Scientist: The target is the Rap1a immunity protein domain-containing protein from Sphingomonas sanxanigenens: MLPLGGGVLAQPKPARSFYASTVTASFLAGSCEGTKLDPLEADFCSGYIIGVYDALSLNGLICPSAASTTMQAVAIGRKEILDHPERWDRNPSVLVRDALKRAFPCR

The starting nanobody is: QVQLQESGGGLVQAGGSLRLSCAVSGILVRAAWMYWYRQAPGKQRELVAIITKLGRLYYADSAKGRFTISRDNTKNTVYLQMDNLKPEDTAVYYCNALARLREYWGQGTQVTVSS

This is the structural model for those sequences.
Amino acid sequence: MLPLGGGVLAQPKPARSFYASTVTASFLAGSCEGTKLDPLEADFCSGYIIGVYDALSLNGLICPSAASTTMQAVAIGRKEILDHPERWDRNPSVLVRDALKRAFPCR
Amino acid sequence: QVQLQESGGGLVQAGGSLRLSCAVSGILVRAAWMYWYRQAPGKQRELVAIITKLGRLYYADSAKGRFTISRDNTKNTVYLQMDNLKPEDTAVYYCNALARLREYWGQGTQVTVSS
């Protein structure tokens, strides 16, 4: 019978159940603001939102209809991040996810 | 090549005012999201104020009504006007810029508010 290590060894206990990239909500908001004037930022903003949209849709966590478009999903995510500066201390993918879940609920 | 230089810090009595400046070279402040952050010893860095590319202004609750962020595009400089200062405002204040998917930081300026 092997003894267990003495108490709590350098084993981190995460405050949250998930890990995320270092992309912040304010970084995404910055790329999403005024996107027609800067194609690099516009591409990052759209690509980020499309990535979240595809992951949710392909895992059945949102349910777009046949009439839904990728451009609509981008517009929804972009509006959410820009209209809610009180939330820019939160993870940007969570903000986009919640907006897309509201827009494309599964019934 | 991008440089942000803060100035205007110092010692001030409670109730007093200071204006911080962030002189920017290498990028245009009108093309960037510009931030003020602050960090007191032993504390996490916290957001104070934002001026966006389109001129929208955002303030942390601790700064609302007392602090004003602004910019002068001809001098390529961002300001933080701090009024009715309190000892709790004592910190190193940092200018920060987000432009073209890059983040830039100044070295900070010390603000000390005595009671």

Colleague: All structures and binding effects here come from computation, not measurement.

Scientist: Numbering sequentially, nanobody Leu54 in CDR2 rests against target Glu33, and Arg100 in CDR3 salt-bridges target Asp38. Before I order Leu54→Trp with Arg100→Lys, do they hurt binding?

Colleague: Yes, predicted binding suffers. No reliable pose emerges, so neither substitution can be singled out.

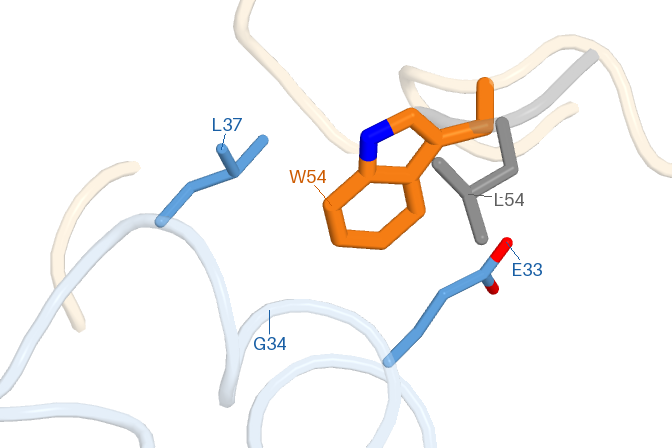
Leu54→Trp near target Glu33, with the old side chain gray, the new one orange and target residues blue. Only one of the repeated predictions is pictured each time, with dashes for its possible hydrogen bonds; the text goes by what most predictions agree on, which may be fewer bonds.

Scientist: At those same positions, does Leu54→His with Arg100→His improve binding, or is it a liability?

Colleague: It's a predicted liability, with an uncertain pose. Short, mostly uncharged histidine may be a poor partner for target Asp38.

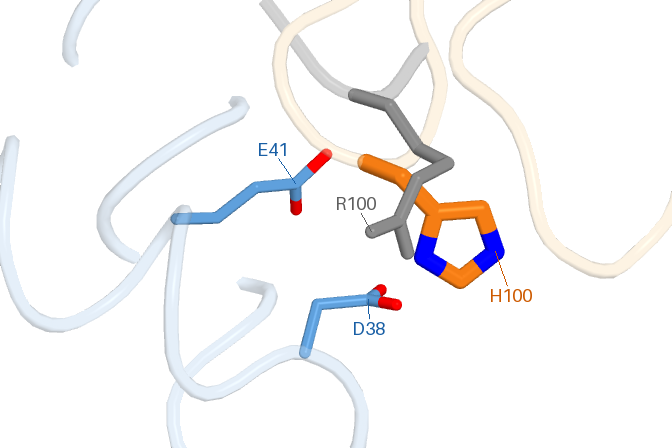
Arg100→His with target Asp38 and Glu41.

Scientist: Our Tyr35 in CDR1 touches target Ser26, and Tyr58 in CDR2 contacts Pro85 and Trp88. Does Tyr35→Glu with Tyr58→Asn tend to improve or spoil binding?

Colleague: Neither, in the predictions. Glu35 hydrogen-bonds to Ser26, Asn58 keeps only Pro85, and our Trp33 loses its hydrogen bond to target Glu33. Gains and losses may cancel.

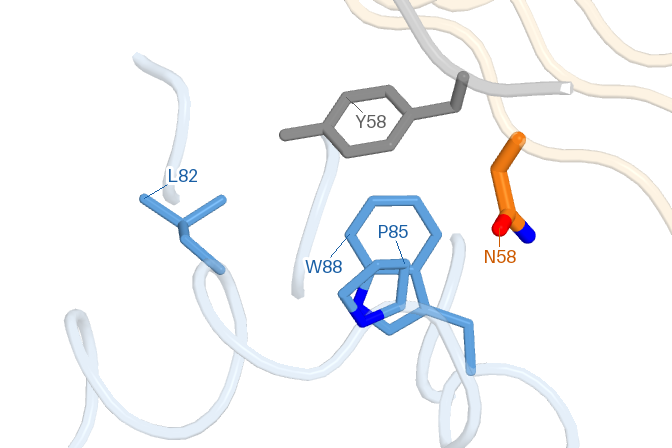
Tyr58→Asn with target Pro85 and Trp88.

Scientist: Our Lys53 in CDR2 salt-bridges target Glu41 and hydrogen-bonds to Gly30's backbone. Should Lys53→Asn go into affinity maturation?

Colleague: No, it's expected to undermine binding, and the pose is unresolved. This acidic patch probably needs a long, positive side chain.

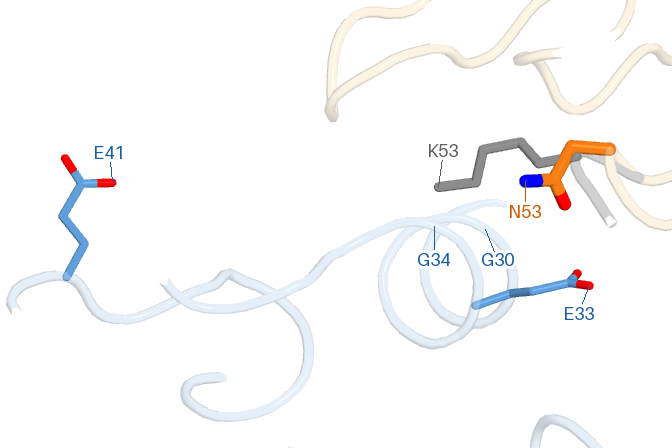
Lys53→Asn with target Gly30, Glu33 and Glu41.

Scientist: Our Trp33 in CDR1 lies against target Ala29, Gly30, Glu33 and Trp88, while Arg56 in CDR2 hydrogen-bonds to Leu82's backbone. Would Trp33→Tyr with Arg56→Tyr hurt?

Colleague: Yes, modelled binding drops, without a dependable pose. Tyrosine may cover less of the helix than tryptophan, though either substitution could be responsible.

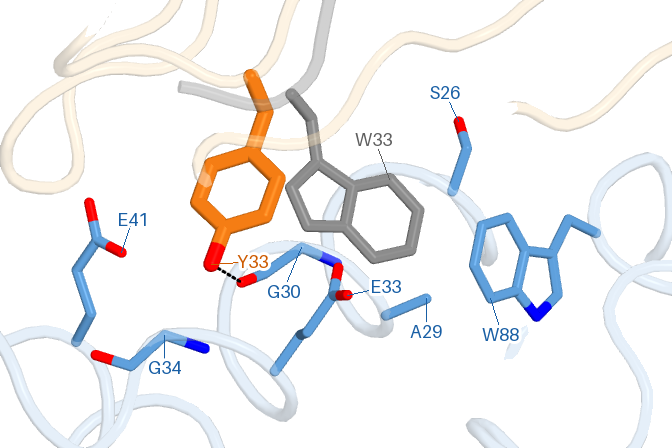
Trp33→Tyr with target Ala29, Gly30, Glu33 and Trp88.

Scientist: Is Leu54→Tyr with Arg56→Val, at our contacts with target Glu33 and Leu82, an improvement or a liability?

Colleague: A liability, as computed. The pose is too uncertain to show why.

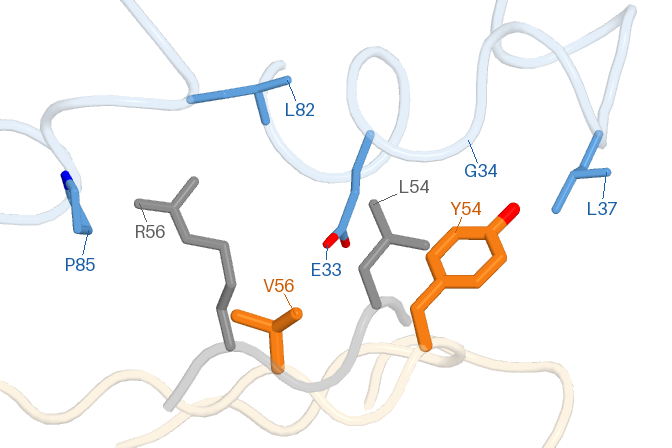
Leu54→Tyr and Arg56→Val with target Glu33, Leu82 and Pro85.

Scientist: Our Leu101 in CDR3 nestles among target Phe27, Leu40, Glu41 and Phe44. Does Leu101→Phe, with Tyr58→Ser beside target Pro85 and Trp88, improve or spoil things?

Colleague: It's predicted to spoil binding, leaving no trustworthy pose. Phenylalanine might crowd that patch, or serine might sacrifice packing.

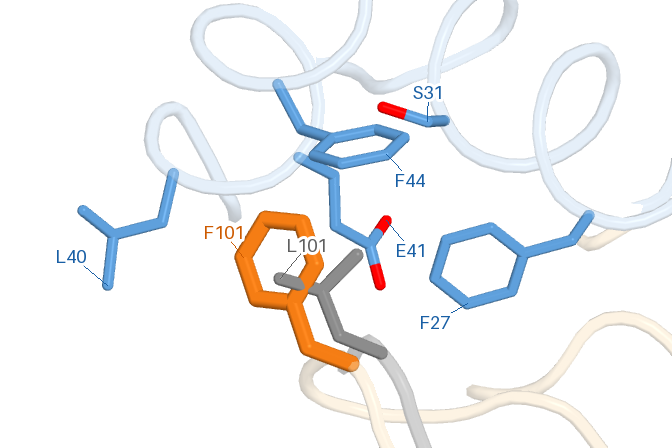
Leu101→Phe with target Phe27, Leu40 and Phe44.

Scientist: Should Tyr35→Leu, at our contact with target Ser26, go into maturation?

Colleague: Yes, it boosts predicted binding greatly, making this the best design so far. Leu35 only grazes Ser26, but our Trp33 now reaches it, framework Leu47 meets target Asp89, and Arg56 meets Trp88. Removing the ring may let the surfaces settle closer.

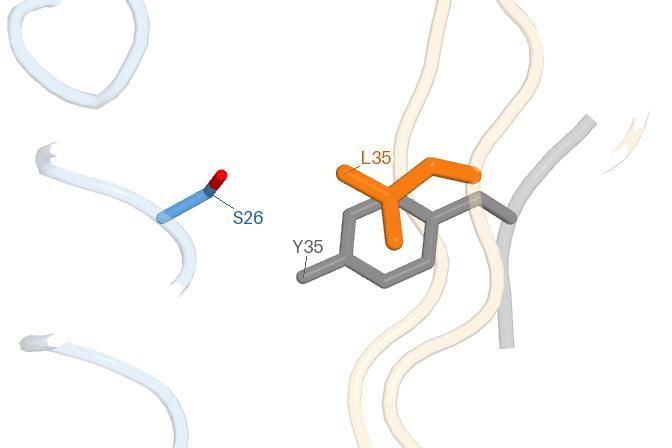
Tyr35→Leu with target Ser26.

Scientist: Keeping Leu35, our Thr52 in CDR2 hydrogen-bonds to target Glu33 and touches Trp88, while Lys53 pairs with Glu41. Before I order Thr52→Ser with Lys53→Arg, do they hurt?

Colleague: Yes, predicted binding suffers badly. Both are conservative substitutions, and no clear pose remains to explain it.

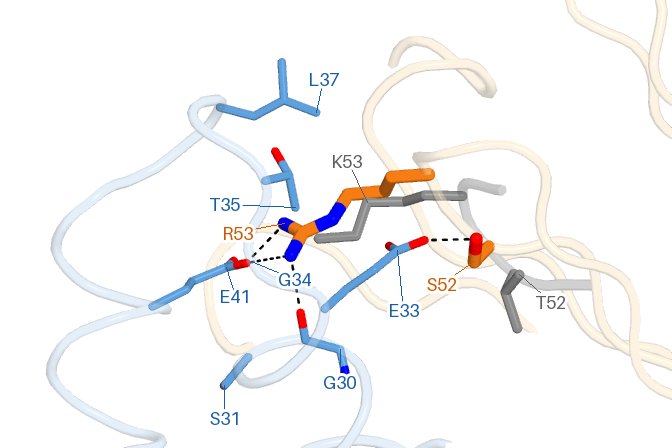
Thr52→Ser and Lys53→Arg with target Gly30, Glu33 and Glu41.

Scientist: Is Leu101→Ala, facing target Phe27, Leu40 and Phe44, a help or a liability?

Colleague: A severe predicted liability, with no convincing pose. A lone methyl probably leaves that hydrophobic patch unfilled.

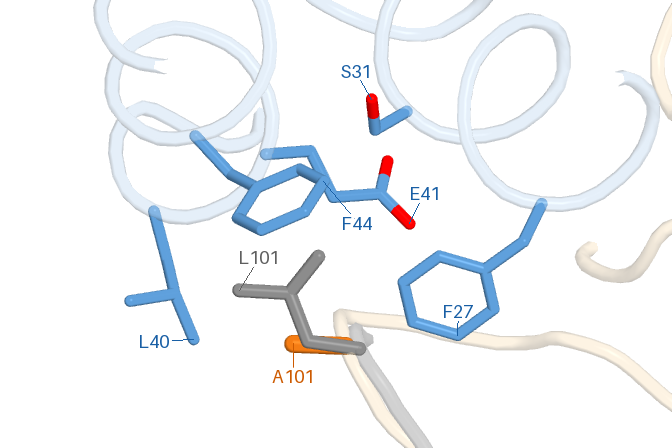
Leu101→Ala near target Phe27, Leu40 and Phe44, with the variant overlaid on the earlier design's pose.

Scientist: Does Lys53→Arg with Leu54→Glu, at our contacts with target Glu41 and Glu33, improve or spoil binding?

Colleague: The predictions suggest neither, so it isn't adopted. Arg53 salt-bridges both glutamates. Glu54 gains a backbone hydrogen bond to Glu33 but brings like charges together, perhaps offsetting the gains.

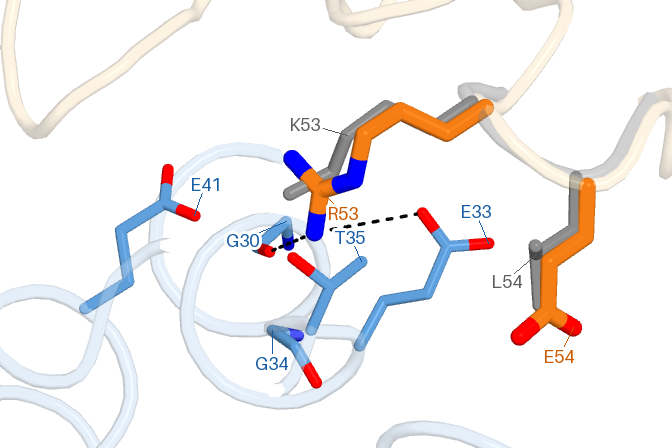
Lys53→Arg and Leu54→Glu with target Glu33 and Glu41.

Scientist: Our Arg56 contacts target Leu82 and Trp88; Arg100 pairs with Asp38, and its backbone hydrogen-bonds to Glu41. Should Arg56→Leu with Arg100→Asn go forward?

Colleague: No, computed binding falls sharply. Leu56 merely brushes target Glu33, and Asn100 hardly reaches Asp38 or Glu41. Losing both arginines' contacts probably explains it.

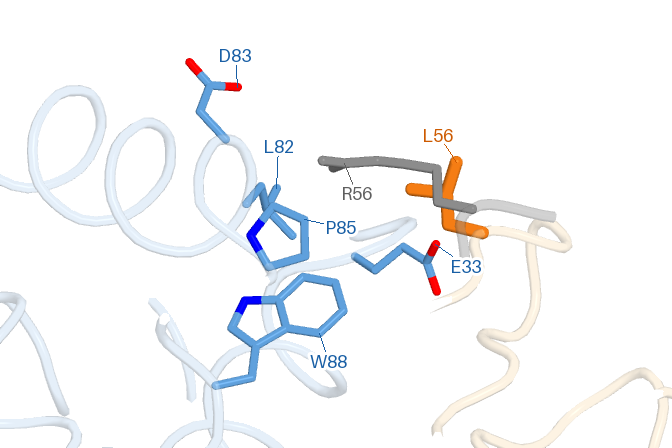
Arg56→Leu with target Glu33, Leu82 and Trp88.

Scientist: Our Ile50 in CDR2 leans on target Trp88, and Leu54 on Glu33. Would Ile50→His with Leu54→Gln hurt?

Colleague: Yes, severely in the predictions, and the pose is unreliable. More polar side chains may pack poorly here, but their effects aren't separable.

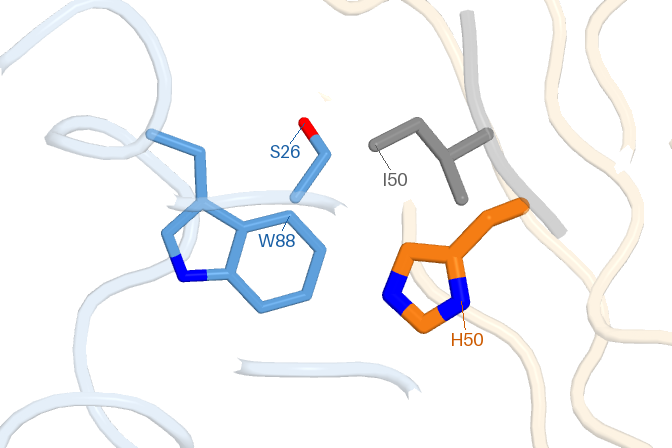
Ile50→His with target Ser26 and Trp88.

Scientist: Is Thr52→Ser alone, beside target Glu33 and Trp88, an improvement or a liability?

Colleague: A large predicted liability, without a settled pose. In this setting, threonine's methyl may support packing against Trp88.

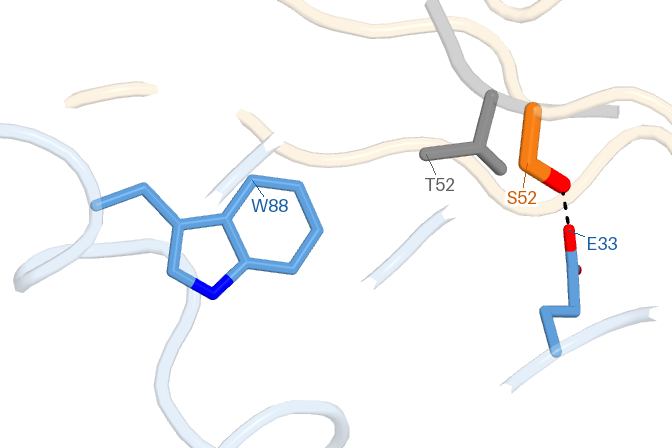
Thr52→Ser with target Glu33 and Trp88.

Scientist: And Thr52→Ser with Arg56→Val, replacing our contact with target Leu82 and Trp88: does that improve or spoil binding?

Colleague: It improves predicted binding and becomes the best design so far. Ser52 keeps the Glu33 hydrogen bond, and Val56 sits against Pro85 and Trp88. Our Tyr58 trades Pro85 for target Asp89, while Lys53 loses its bond to Gly30. Since serine alone fares badly, valine's hydrophobic packing apparently compensates.

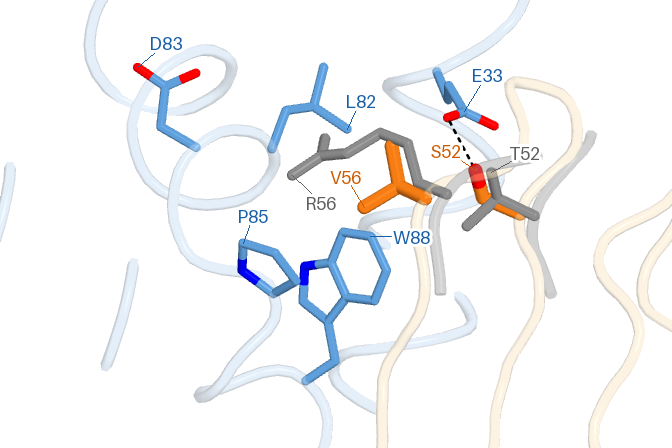
Thr52→Ser and Arg56→Val with target Glu33, Pro85 and Trp88.

Scientist: Building on that, our Lys53 contacts target Glu33 and Glu41, and Leu98 in CDR3 touches Phe27. Should Lys53→Arg with Leu98→Met go into maturation?

Colleague: Yes, they boost modelled binding, giving the best design so far. Arg53 salt-bridges both glutamates and restores the Gly30 bond, while Met98 spans target Ser26 and Phe27. Either could contribute, and earlier Arg53 variants show no gain.

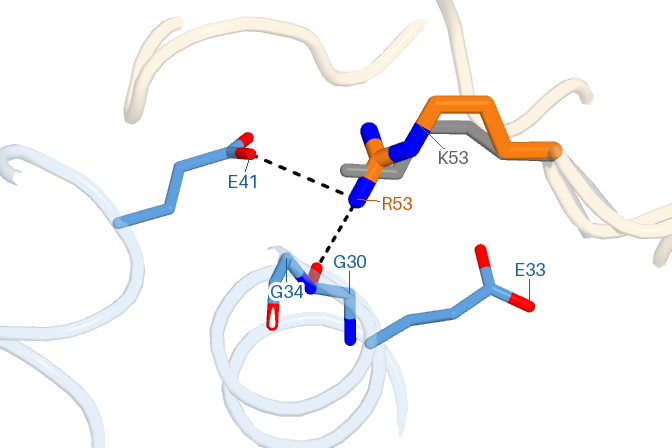
Lys53→Arg with target Gly30, Glu33 and Glu41.

Scientist: Our Leu35 only skims target Ser26. Before I order Leu35→Tyr, does it hurt?

Colleague: Yes, predicted binding suffers. Tyr35 touches and hydrogen-bonds to Ser26, but our Met98 shifts from Ser26 to target Gly30. The ring's bulk may cost more than its bond gains.

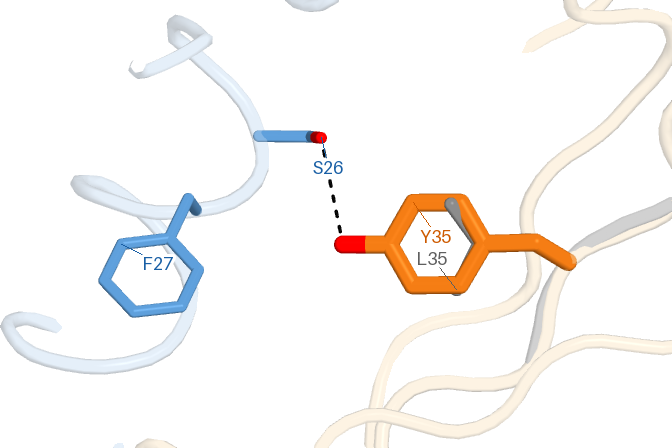
Leu35→Tyr near target Ser26 and Phe27, with the old binder overlaid on the new pose.

Scientist: Which design is best overall?

Colleague: The one carrying Tyr35→Leu, Thr52→Ser, Lys53→Arg, Arg56→Val and Leu98→Met, with a confident pose and far better predicted binding than the start: QVQLQESGGGLVQAGGSLRLSCAVSGILVRAAWMLWYRQAPGKQRELVAIISRLGVLYYADSAKGRFTISRDNTKNTVYLQMDNLKPEDTAVYYCNAMARLREYWGQGTQVTVSS

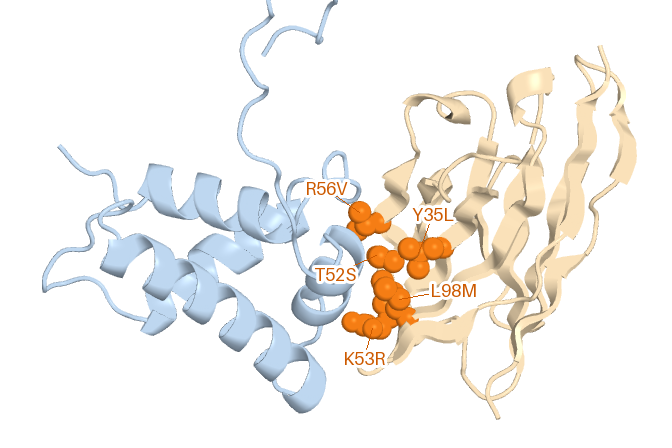
The final complex, with the target pale blue, the nanobody pale orange and side chains differing from the start as orange spheres.

Scientist: What does this target want from a binder?

Colleague: The predictions favor long, positive side chains at nanobody positions 53 and 100, facing target Glu33, Glu41 and Asp38. They favor hydrophobic packing too: Leu101 against target Phe27, Leu40 and Phe44, Met98 beside Phe27, and Trp33, Ile50, Val56 and Tyr58 around target Trp88. Position 35 prefers leucine to tyrosine, and position 52 offers a hydroxyl to Glu33, with serine favored only alongside Val56.

Avoid shrinking Leu101 or neutralizing position 53. No variant replacing Trp33, Ile50, Leu54 or Arg100 improves predicted binding, though all involve paired substitutions, so those cautions are less certain.